The target was a MORN repeat protein from Bacteroidales.

Target sequence: MKSCTYTKDELGNDVAIYSNGFTFTGILNNSNPVKGTIKDDKGHLVYEGEIECDIYQYFQQYQKSGRTIKTKK

Starting antibody Fv, with VH and VL each numbered sequentially: VH: QVQLVESGPALVKPTQTLTLTCSFSGFSFDSDEVRLSWIRQPPGKALEWLALILGNDKKRYSSSLKTRLTISKDTSKSQVVLTMTNMDPVDTATYYCARMPRVAGDPEGRRGLWGRGTLVTVSS VL: QPVLTQPPSASGTPGQRVTISCSGSSSNIGEYVVSWYQQVPGTAPKLLIYGNIIRASGVPDRFSGSKSATSASLAISGLQSEDEADYYCAAVDSSLGGSKVFGGGTKLTVL

Predicted starting complex, target first:
Amino acid sequence: MKSCTYTKDELGNDVAIYSNGFTFTGILNNSNPVKGTIKDDKGHLVYEGEIECDIYQYFQQYQKSGRTIKTKK
Amino acid sequence: QVQLVESGPALVKPTQTLTLTCSFSGFSFDSDEVRLSWIRQPPGKALEWLALILGNDKKRYSSSLKTRLTISKDTSKSQVVLTMTNMDPVDTATYYCARMPRVAGDPEGRRGLWGRGTLVTVSS
Amino acid sequence: QPVLTQPPSASGTPGQRVTISCSGSSSNIGEYVVSWYQQVPGTAPKLLIYGNIIRASGVPDRFSGSKSATSASLAISGLQSEDEADYYCAAVDSSLGGSKVFGGGTKLTVL
């Protein structure tokens, strides 16, 4: 079971905070991440860019590798 | 090494303007990733937030005190300055400068750092 | 009167789990992230939790935060004598022009 809190940070920006402490900030469409930044529970960059698959796939890939997921450039 | 040091007068008379300086070192203060805040605590009482400033110069003030407060930065001196007008004995407190993390901020900012505080007594 | 309501005191014995509540409203905890601070008497406060559940760097995992509706809770498991301190919650309040507000604080005594 996944859980997610959609809330405002202390500056009033919209953020999604996941139960594992990962966060997303950026563009949301009906509470779905579209483009932005994913960080782990320590603030390390997981991914930044267009959200091209389910956000939990970014979490899973990062948790297995321990490395920032690169965008295609 | 990251440091925050508050400085200012220990004693202020009622109606005077208080000027407090937070000297910072060990980090860059030029983006919205870093914010410095002023918080005060009257003796034996709860914490009270006063104001914040971001490295890109965006500012926020306590709604109840906003007409009395001005926060600014002095890039050349690595300082943030708070002024508070029309001081009153109820403003007697320890004043803290603090660096607070943002949700989704940088890992180095996730530490949270407070200065030691400076006691300001307002008395005639 | 603090906008965020905390019990003025709490207590526990070493090894126990203690919770400290923070009651707010839809304009603060219901809308904005919660943070928690520890203040050992005579010292500056220290950040424990921000973003509702995220521990600040260096904070042991026996400290945890949670939020439900307009209330938040700080839990301390495996209570230790050095946990004796004052604890404050905080959140932004939209009804106060976006000001940050602190709870009144909870004095935790370790018996």
């Amino acid at each position: 079971m996944k859980s997610c809190t959609y809330t405002k940070d202390e500056l009033g920006n919209d953020v999604a905070i996941y139960s594992n402490g990962f966060t997303f900030t950026g563009i949301l469409n009906n509470s779905n991440p579209v483009k932005g930044t994913i960080k782990d529970d320590k603030g390390h960059l997981v991914y930044e860019g267009e959200i091209e698959c389910d956000i939990y796939q970014y979490f899973q890939q990062y948790q297995k590798s321990g490395r920032t997921i690169k965008t295609k450039k | 090494q990251v440091q925050l040091v508050e400085s200012g007068p220990a004693l202020v008379k009622p109606t005077q303007t208080l000027t407090l300086t937070c000297s910072f070192s060990g980090f860059s203060f030029d983006s919205d990733e870093v914010r410095l805040s002023w918080i005060r605590q009257p003796p034996g009482k709860a914490l009270e937030w006063l104001a914040l400033i971001l490295g890109n110069d965006k500012k926020r003030y306590s709604s109840s005190l906003k007409t009395r407060l001005t926060i600014s930065k002095d890039t050349s001196k690595s300082q943030v300055v708070l002024t508070m007008t029309n001081m009153d004995p109820v403003d007697t407190a320890t004043y803290y400068c603090a660096r607070m993390p943002r949700v989704a901020g940088d890992p180095e900012g996730r530490r949270g750092l407070w200065g030691r505080g400076t006691l300001v007594t307002v008395s005639s | 009167q603090p906008v965020l309501t905390q019990p003025p005191s709490a207590s526990g014995t070493p090894g126990q789990r203690v919770t400290i509540s923070c009651s707010g409203s839809s304009s603060n905890i219901g809308e904005y992230v919660v943070s928690w601070y520890q203040q050992v008497p005579g010292t500056a406060p220290k950040l424990l939790i921000y973003g509702n559940i995220i521990r600040a760097s260096g904070v042991p995992d026996r400290f945890s935060g949670s939020k439900s509706a307009t209330s938040a809770s700080l839990a301390i498991s495996g209570l230790q004598s050095e946990d004796e301190a004052d604890y404050y919650c905080a959140a932004v309040d939209s009804s106060l022009g976006g000001s940050k507000v602190f709870g009144g604080g909870t004095k935790l005594t370790v018996l």

Every structure and binding outcome here came from computation, not from measurement.

Scoring of VH R35K against the target placed it above the starting design in predicted binding. In CDR-H1, arginine had both packed against target E10 and formed a salt bridge with it. Lysine kept only the bridge, and VH G105 lost a backbone hydrogen bond to target K39, so the contacts did not explain the gain. This candidate became the running best.

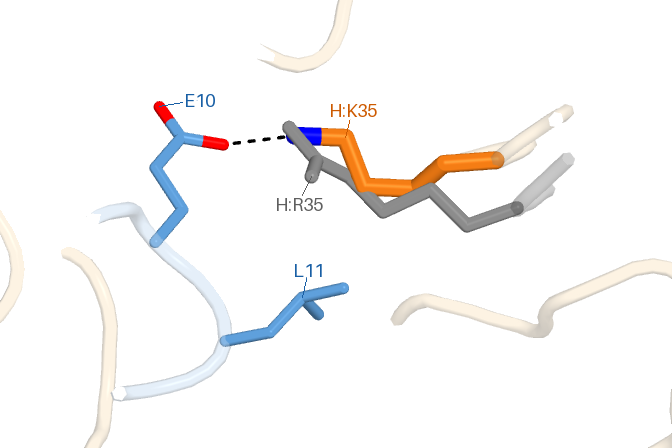
VH R35K beside target E10 and L11, with the old side chain in gray, the new one in orange and target residues in blue. Here and below, any dashes link polar atoms that lie close in one sampled model; some don't hold up in repeat predictions, and the text doesn't count them.

VH R110K + VL N52S + VL K100R, when placed in the running best, shifted predicted binding very unfavorably. VH R110 in CDR-H3 had lain against target K42 and G43, hydrogen bonding to the K42 backbone. VL K100 in CDR-L3 had formed a salt bridge with target E10, while VL N52 in CDR-L2 only grazed the target. The candidate could not be placed reliably despite preserving both charges, and no single mutation could be blamed.

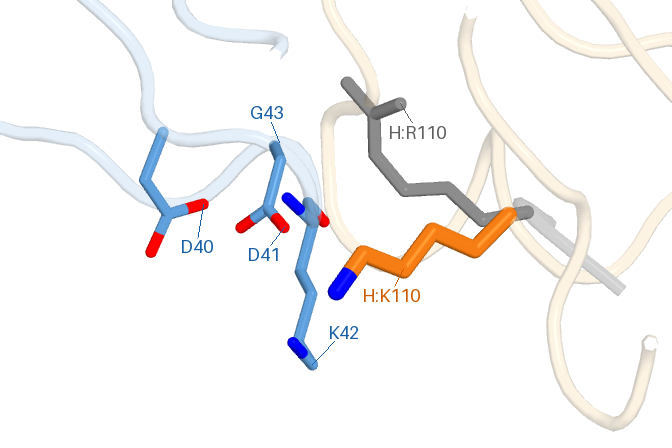
VH R110K, laid onto the earlier design's pose, with target D40, D41, K42 and G43.

Were the binder to take on VH L54I, the predicted result would be a large loss of binding. This CDR-H2 leucine had packed against target L11, and with isoleucine the model found no dependable binding arrangement. The two side chains share size and hydrophobicity, and the contacts left so large an effect unexplained.

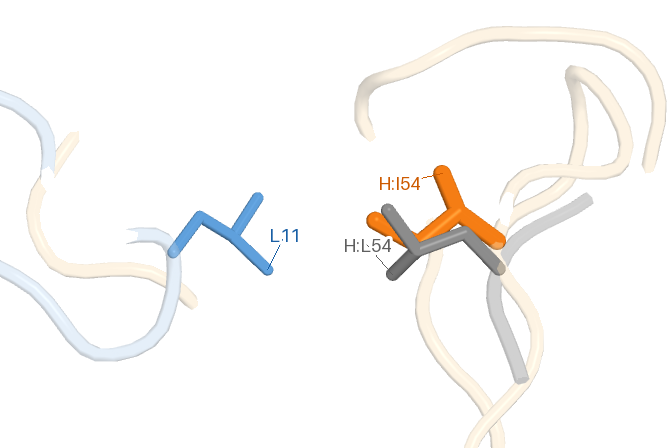
VH L54I with target L11.

Introduced into the running best, VH V103Y produced a steep loss in computed binding. The CDR-H3 valine had rested on I17 in a target strand, a natural pairing of aliphatic side chains. With tyrosine the placement of the antibody became uncertain, perhaps because the ring needed more room than this surface offered.

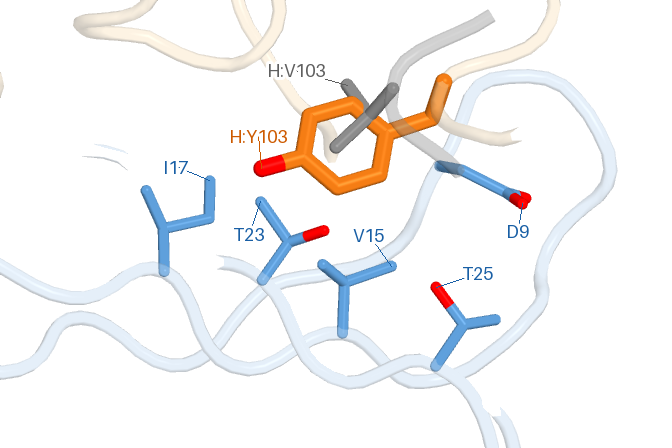
VH V103Y with target D9, V15, I17, T23 and T25.

Scoring of VH R60K put its predicted binding about level with the running best, which was retained. The CDR-H2 arginine had donated a hydrogen bond to the backbone of target L11, whereas the shorter lysine only brushed target E10 and L11. That bond apparently contributed little.

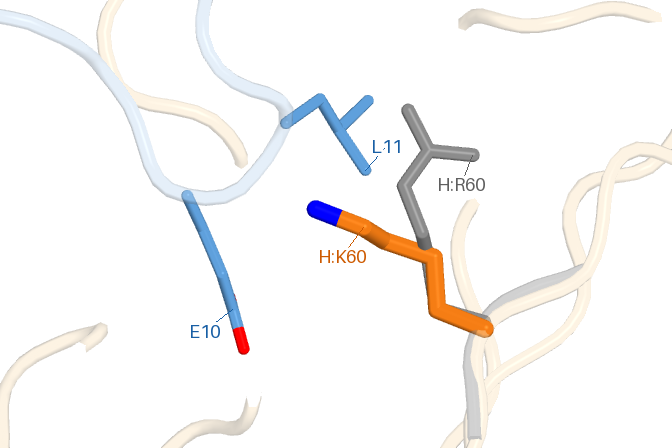
VH R60K with target E10 and L11.

VL V33G, when placed in the running best, moved modelled binding sharply downward. This CDR-L1 valine had made main-chain hydrogen bonds to target T7 and K8 and packed against target D9. The glycine candidate had no trustworthy pose. Glycine can make the same backbone bonds, so the likely costs were lost packing and a loop too flexible to hold those bonds in line.

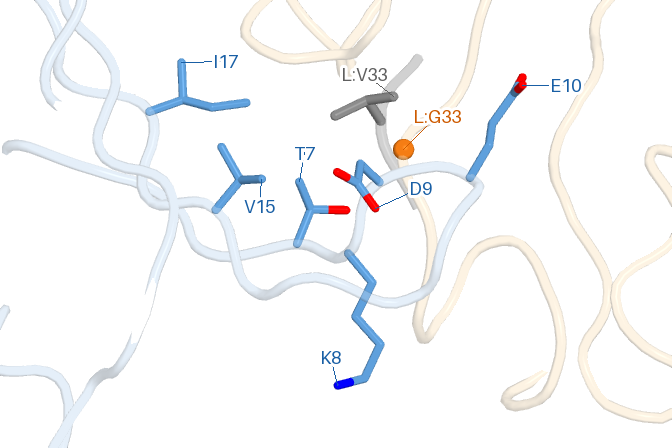
VL V33G with target T7, K8, D9, E10, V15 and I17.

Were the binder to take on VH S31T + VH K35L + VH R102H, the expected result would be an improvement in binding. VH position 31 made no lasting contact before or after. VH position 35 traded its salt bridge to target E10 for packing on target L11. VH position 102, in CDR-H3, gave up its salt bridge to target D9, and the histidine lay against target E10 and L11.

Nearby, VH V103 left target I17, packed on target D9 and gained a backbone hydrogen bond to target E10. VL V33 also reached E10, while VL K100 lost its salt bridge to it. Close packing may have suited this acidic turn better than charge pairing, although the three mutations could not be credited separately. All were carried into the new running best.

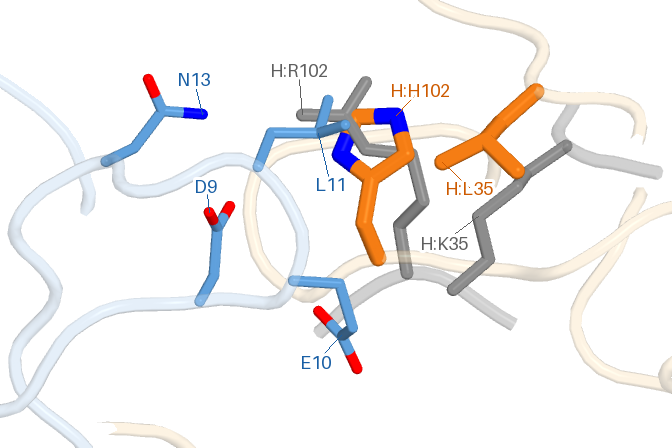
VH R102H and VH K35L with target D9, E10, L11 and N13.

Introduced into the running best, VH D106T produced a large gain in predicted binding and was kept. The CDR-H3 aspartate had only skimmed target K39, and threonine made similarly faint contact with target K39, K42 and G43. The clearer changes lay elsewhere. VH R110 gained hydrogen bonds to target T23 and the backbone of target D40, and VL I54 packed on target G21, while VH V103 lost contact with target T23. Removing the negative charge may have freed VH R110 or let the loop settle differently.

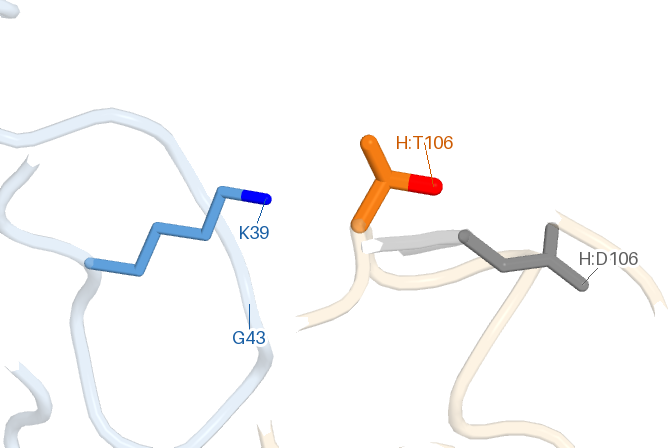
VH D106T with target K39 and G43.

Scoring of VL Y50K placed it below the running best in computed binding. This framework tyrosine had lightly touched target E10 and D41, yet lysine formed no stable contact with either acid. VL I54 picked up target D41, and VH R110 lost its packing on target K42. The aromatic ring may have been supporting the neighboring loops, a role lysine would fill poorly.

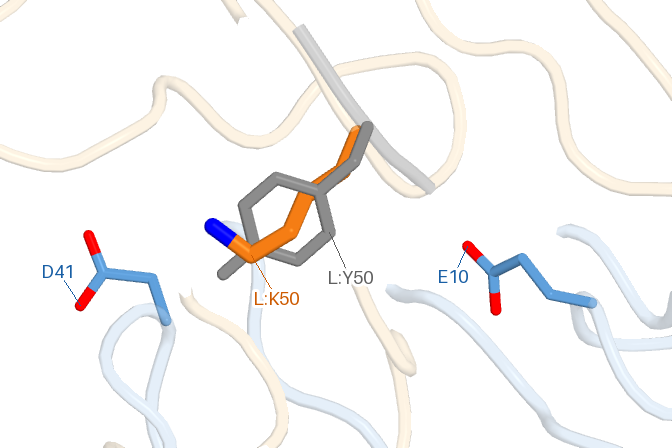
VL Y50K with target E10 and D41.

VH A104N, when placed in the running best, left predicted binding about where it was and was not adopted. Asparagine preserved this CDR-H3 position's backbone hydrogen bond to target K39, added a hydrogen bond to target D9, and packed on target D9 and V15. The cost of stripping water from the amide may have offset the new contacts.

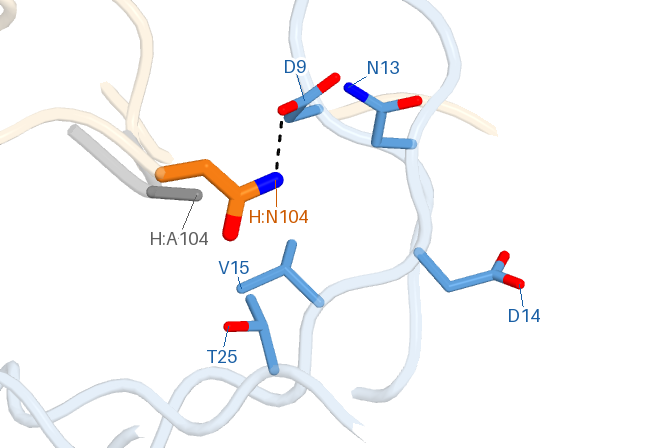
VH A104N with target D9, N13, D14, V15 and T25.

Were the binder to take on VH L54T, the modelled result would be essentially no change in binding. Threonine still packed on target L11, now joined by VH D32, while VH V103 lost its hydrogen bond to target E10 and VL I54 left target G21. Threonine branches at the beta carbon just as isoleucine does, so branching alone could not explain the earlier L54I result, though the surrounding design had since changed. Leucine stayed.

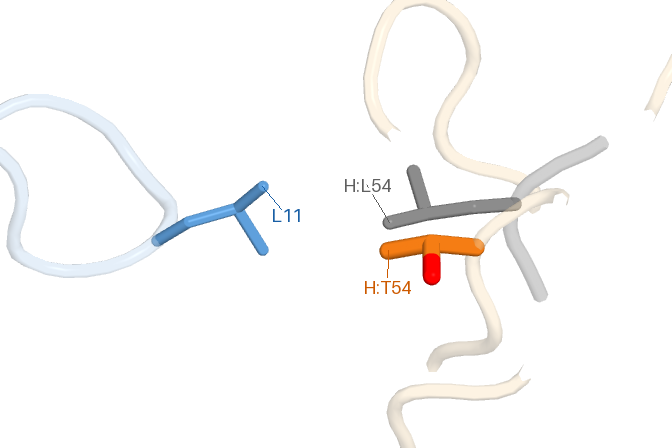
VH L54T with target L11.

Introduced into the running best, VL I53F produced no net change in predicted binding. The CDR-L2 isoleucine had covered target I17 and S19, and phenylalanine extended that coverage to target G21. However, VL I54 lost G21 and VH R110 lost its bond to the target D40 backbone. The ring seemed to redistribute contact more than add to it, and isoleucine was retained.

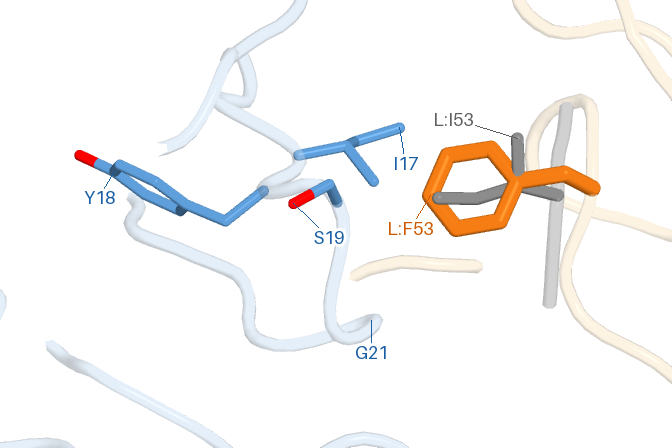
VL I53F with target I17, Y18, S19 and G21.

Scoring of VH R110A ranked its predicted binding below that of the running best. Arginine had hydrogen bonded to target T23 and the D40 backbone while lying along target K42 and G43. Alanine scarcely reached K42, and VL I54 also left target G21. New contacts from VH V103 to target T23 and VH G105 to target K39 did not compensate. The arginine's reach and multiple hydrogen-bond donors probably both mattered.

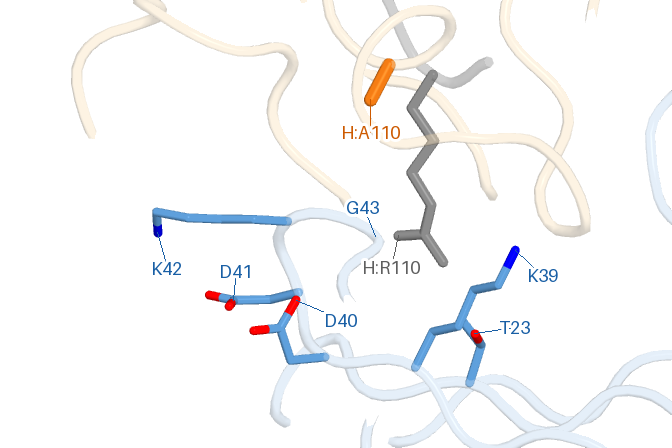
VH R110A with target T23 and K39 through G43.

VH P101Q, when placed in the running best, left computed binding much the same. Proline and glutamine at this CDR-H3 position each made only glancing contact with target E10. Neither the rigid ring nor the amide appeared to offer an advantage, and proline remained.

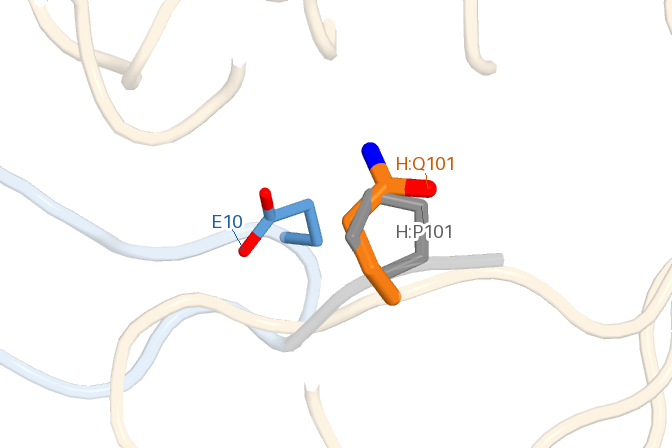
VH P101Q with target E10.

Were the binder to take on VL V33I, the expected result would be no real change in binding. Like valine, isoleucine packed on target T7, D9 and E10 and paired its backbone with target K8, though VL I54 lost target G21. Set beside the glycine result, this suggested that a branched aliphatic residue suited the site and that an extra carbon added little. Valine was kept.

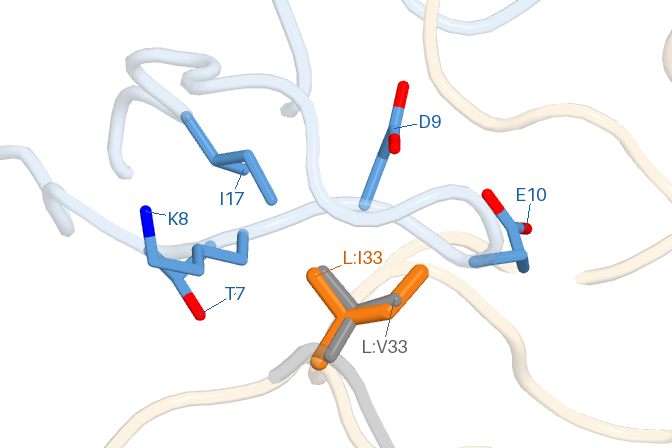
VL V33I with target T7, K8, D9, E10 and I17.

Introduced into the running best, VH P101H + VH V103S + VL V33D produced a severe loss in predicted binding, with no reliable pose. VH P101 had been peripheral, but both valines had packed on target D9 and E10, and VH V103 also on target I17. Serine would reduce that packing, and aspartate would bring a negative charge beside two acids. Either was a plausible cause, but neither was tested alone.

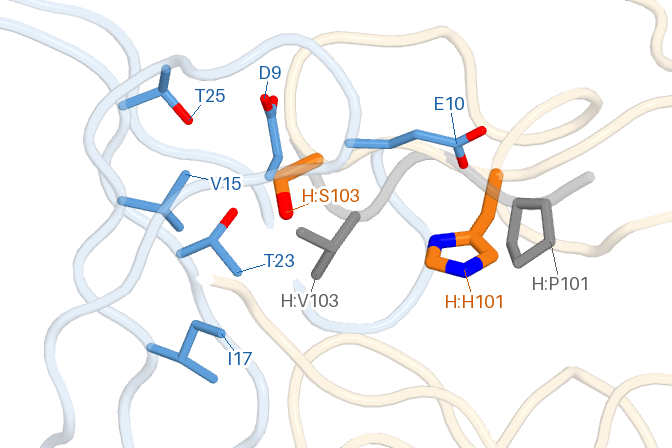
VH V103S and VH P101H with target D9, E10, V15, I17, T23 and T25.

Scoring of VL G51R placed it far below the running best in modelled binding. The CDR-L2 glycine had made only slight contact with target E10 and I17. Arginine hydrogen bonded to target T23 but brought its positive charge close to target K39. VH R110 lost its own bond to T23, VH L35 left target L11, and VH V103 lost its bond to target E10. Crowding and repulsion probably outweighed the new contacts made by VH V103, VH G105 and VL V33.

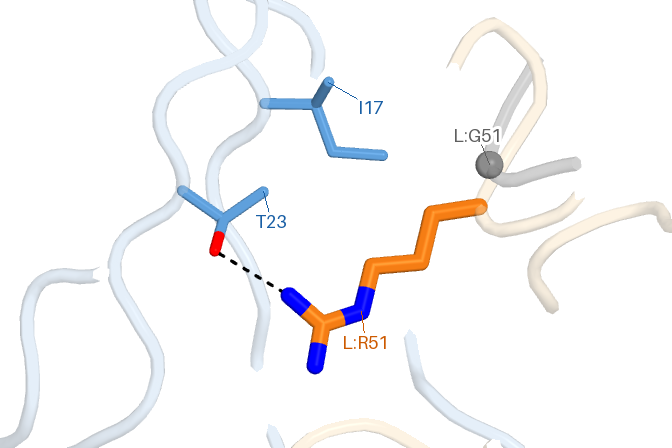
VL G51R with target I17 and T23.

VH A104G, when placed in the running best, left predicted binding roughly unchanged and was not carried forward. The backbone hydrogen bond to target K39 survived, as it had with asparagine. This position therefore seemed to contribute mainly through its main chain.

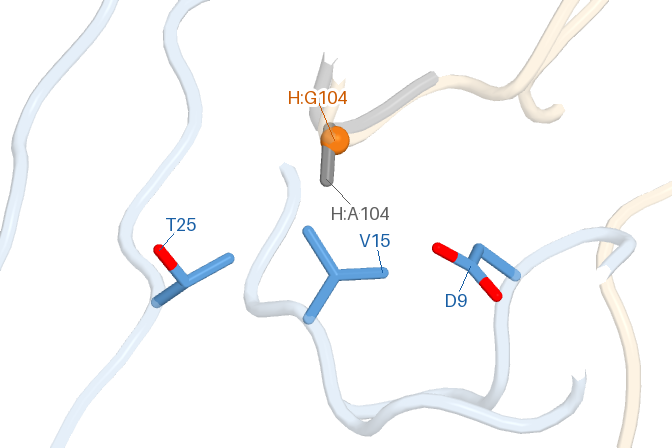
VH A104G with target D9, V15 and T25.

The best design overall carried VH S31T + VH R35L + VH R102H + VH D106T. Its interface was modelled with confidence, and its predicted binding was far better than that of the start.

Final sequence: VH: QVQLVESGPALVKPTQTLTLTCSFSGFSFDTDEVLLSWIRQPPGKALEWLALILGNDKKRYSSSLKTRLTISKDTSKSQVVLTMTNMDPVDTATYYCARMPHVAGTPEGRRGLWGRGTLVTVSS VL: QPVLTQPPSASGTPGQRVTISCSGSSSNIGEYVVSWYQQVPGTAPKLLIYGNIIRASGVPDRFSGSKSATSASLAISGLQSEDEADYYCAAVDSSLGGSKVFGGGTKLTVL

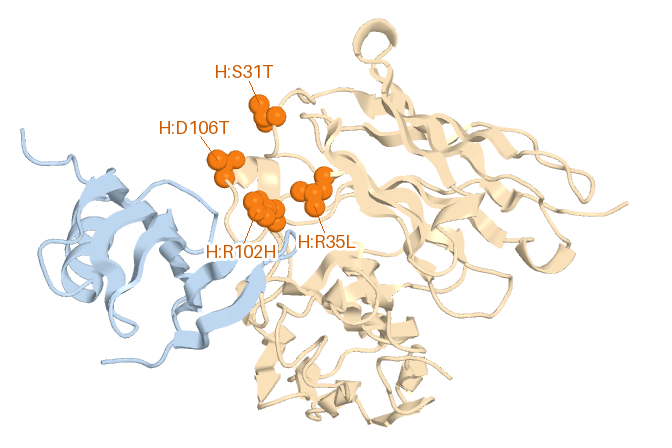
The whole final complex, with the target in pale blue, the binder in pale orange and side chains that differ from the start as orange spheres.

The predictions favored a binder that enclosed the target segment from T7 to L11. VL E31 and V33 paired with the backbone of target K8, and VL position 33 did best with valine or isoleucine. VH V103 supplied a compact hydrophobic side chain against target D9, E10 and I17. VH L35, L54 and H102 surrounded target L11, with the histidine also hydrogen bonding to target D9. Salt bridges to target D9 and E10 were dispensable in that setting.

Toward target T23 and the stretch from K39 to H44, the predictions favored the long, hydrogen-bonding arginine at VH 110 and neutral threonine over aspartate at VH 106. VH 104 bonded to target K39 through its backbone whether it was alanine, glycine or asparagine, and VL 53 covered target I17 and S19 with either isoleucine or phenylalanine.

The computed results argued against tyrosine at VH 103, glycine at VL 33, alanine at VH 110, isoleucine at VH 54, and the positively charged replacements tried at VL 50 and 51. Extra contacts alone did not reliably improve predicted binding, so each mutation had to be judged together with what its neighbors gained or lost.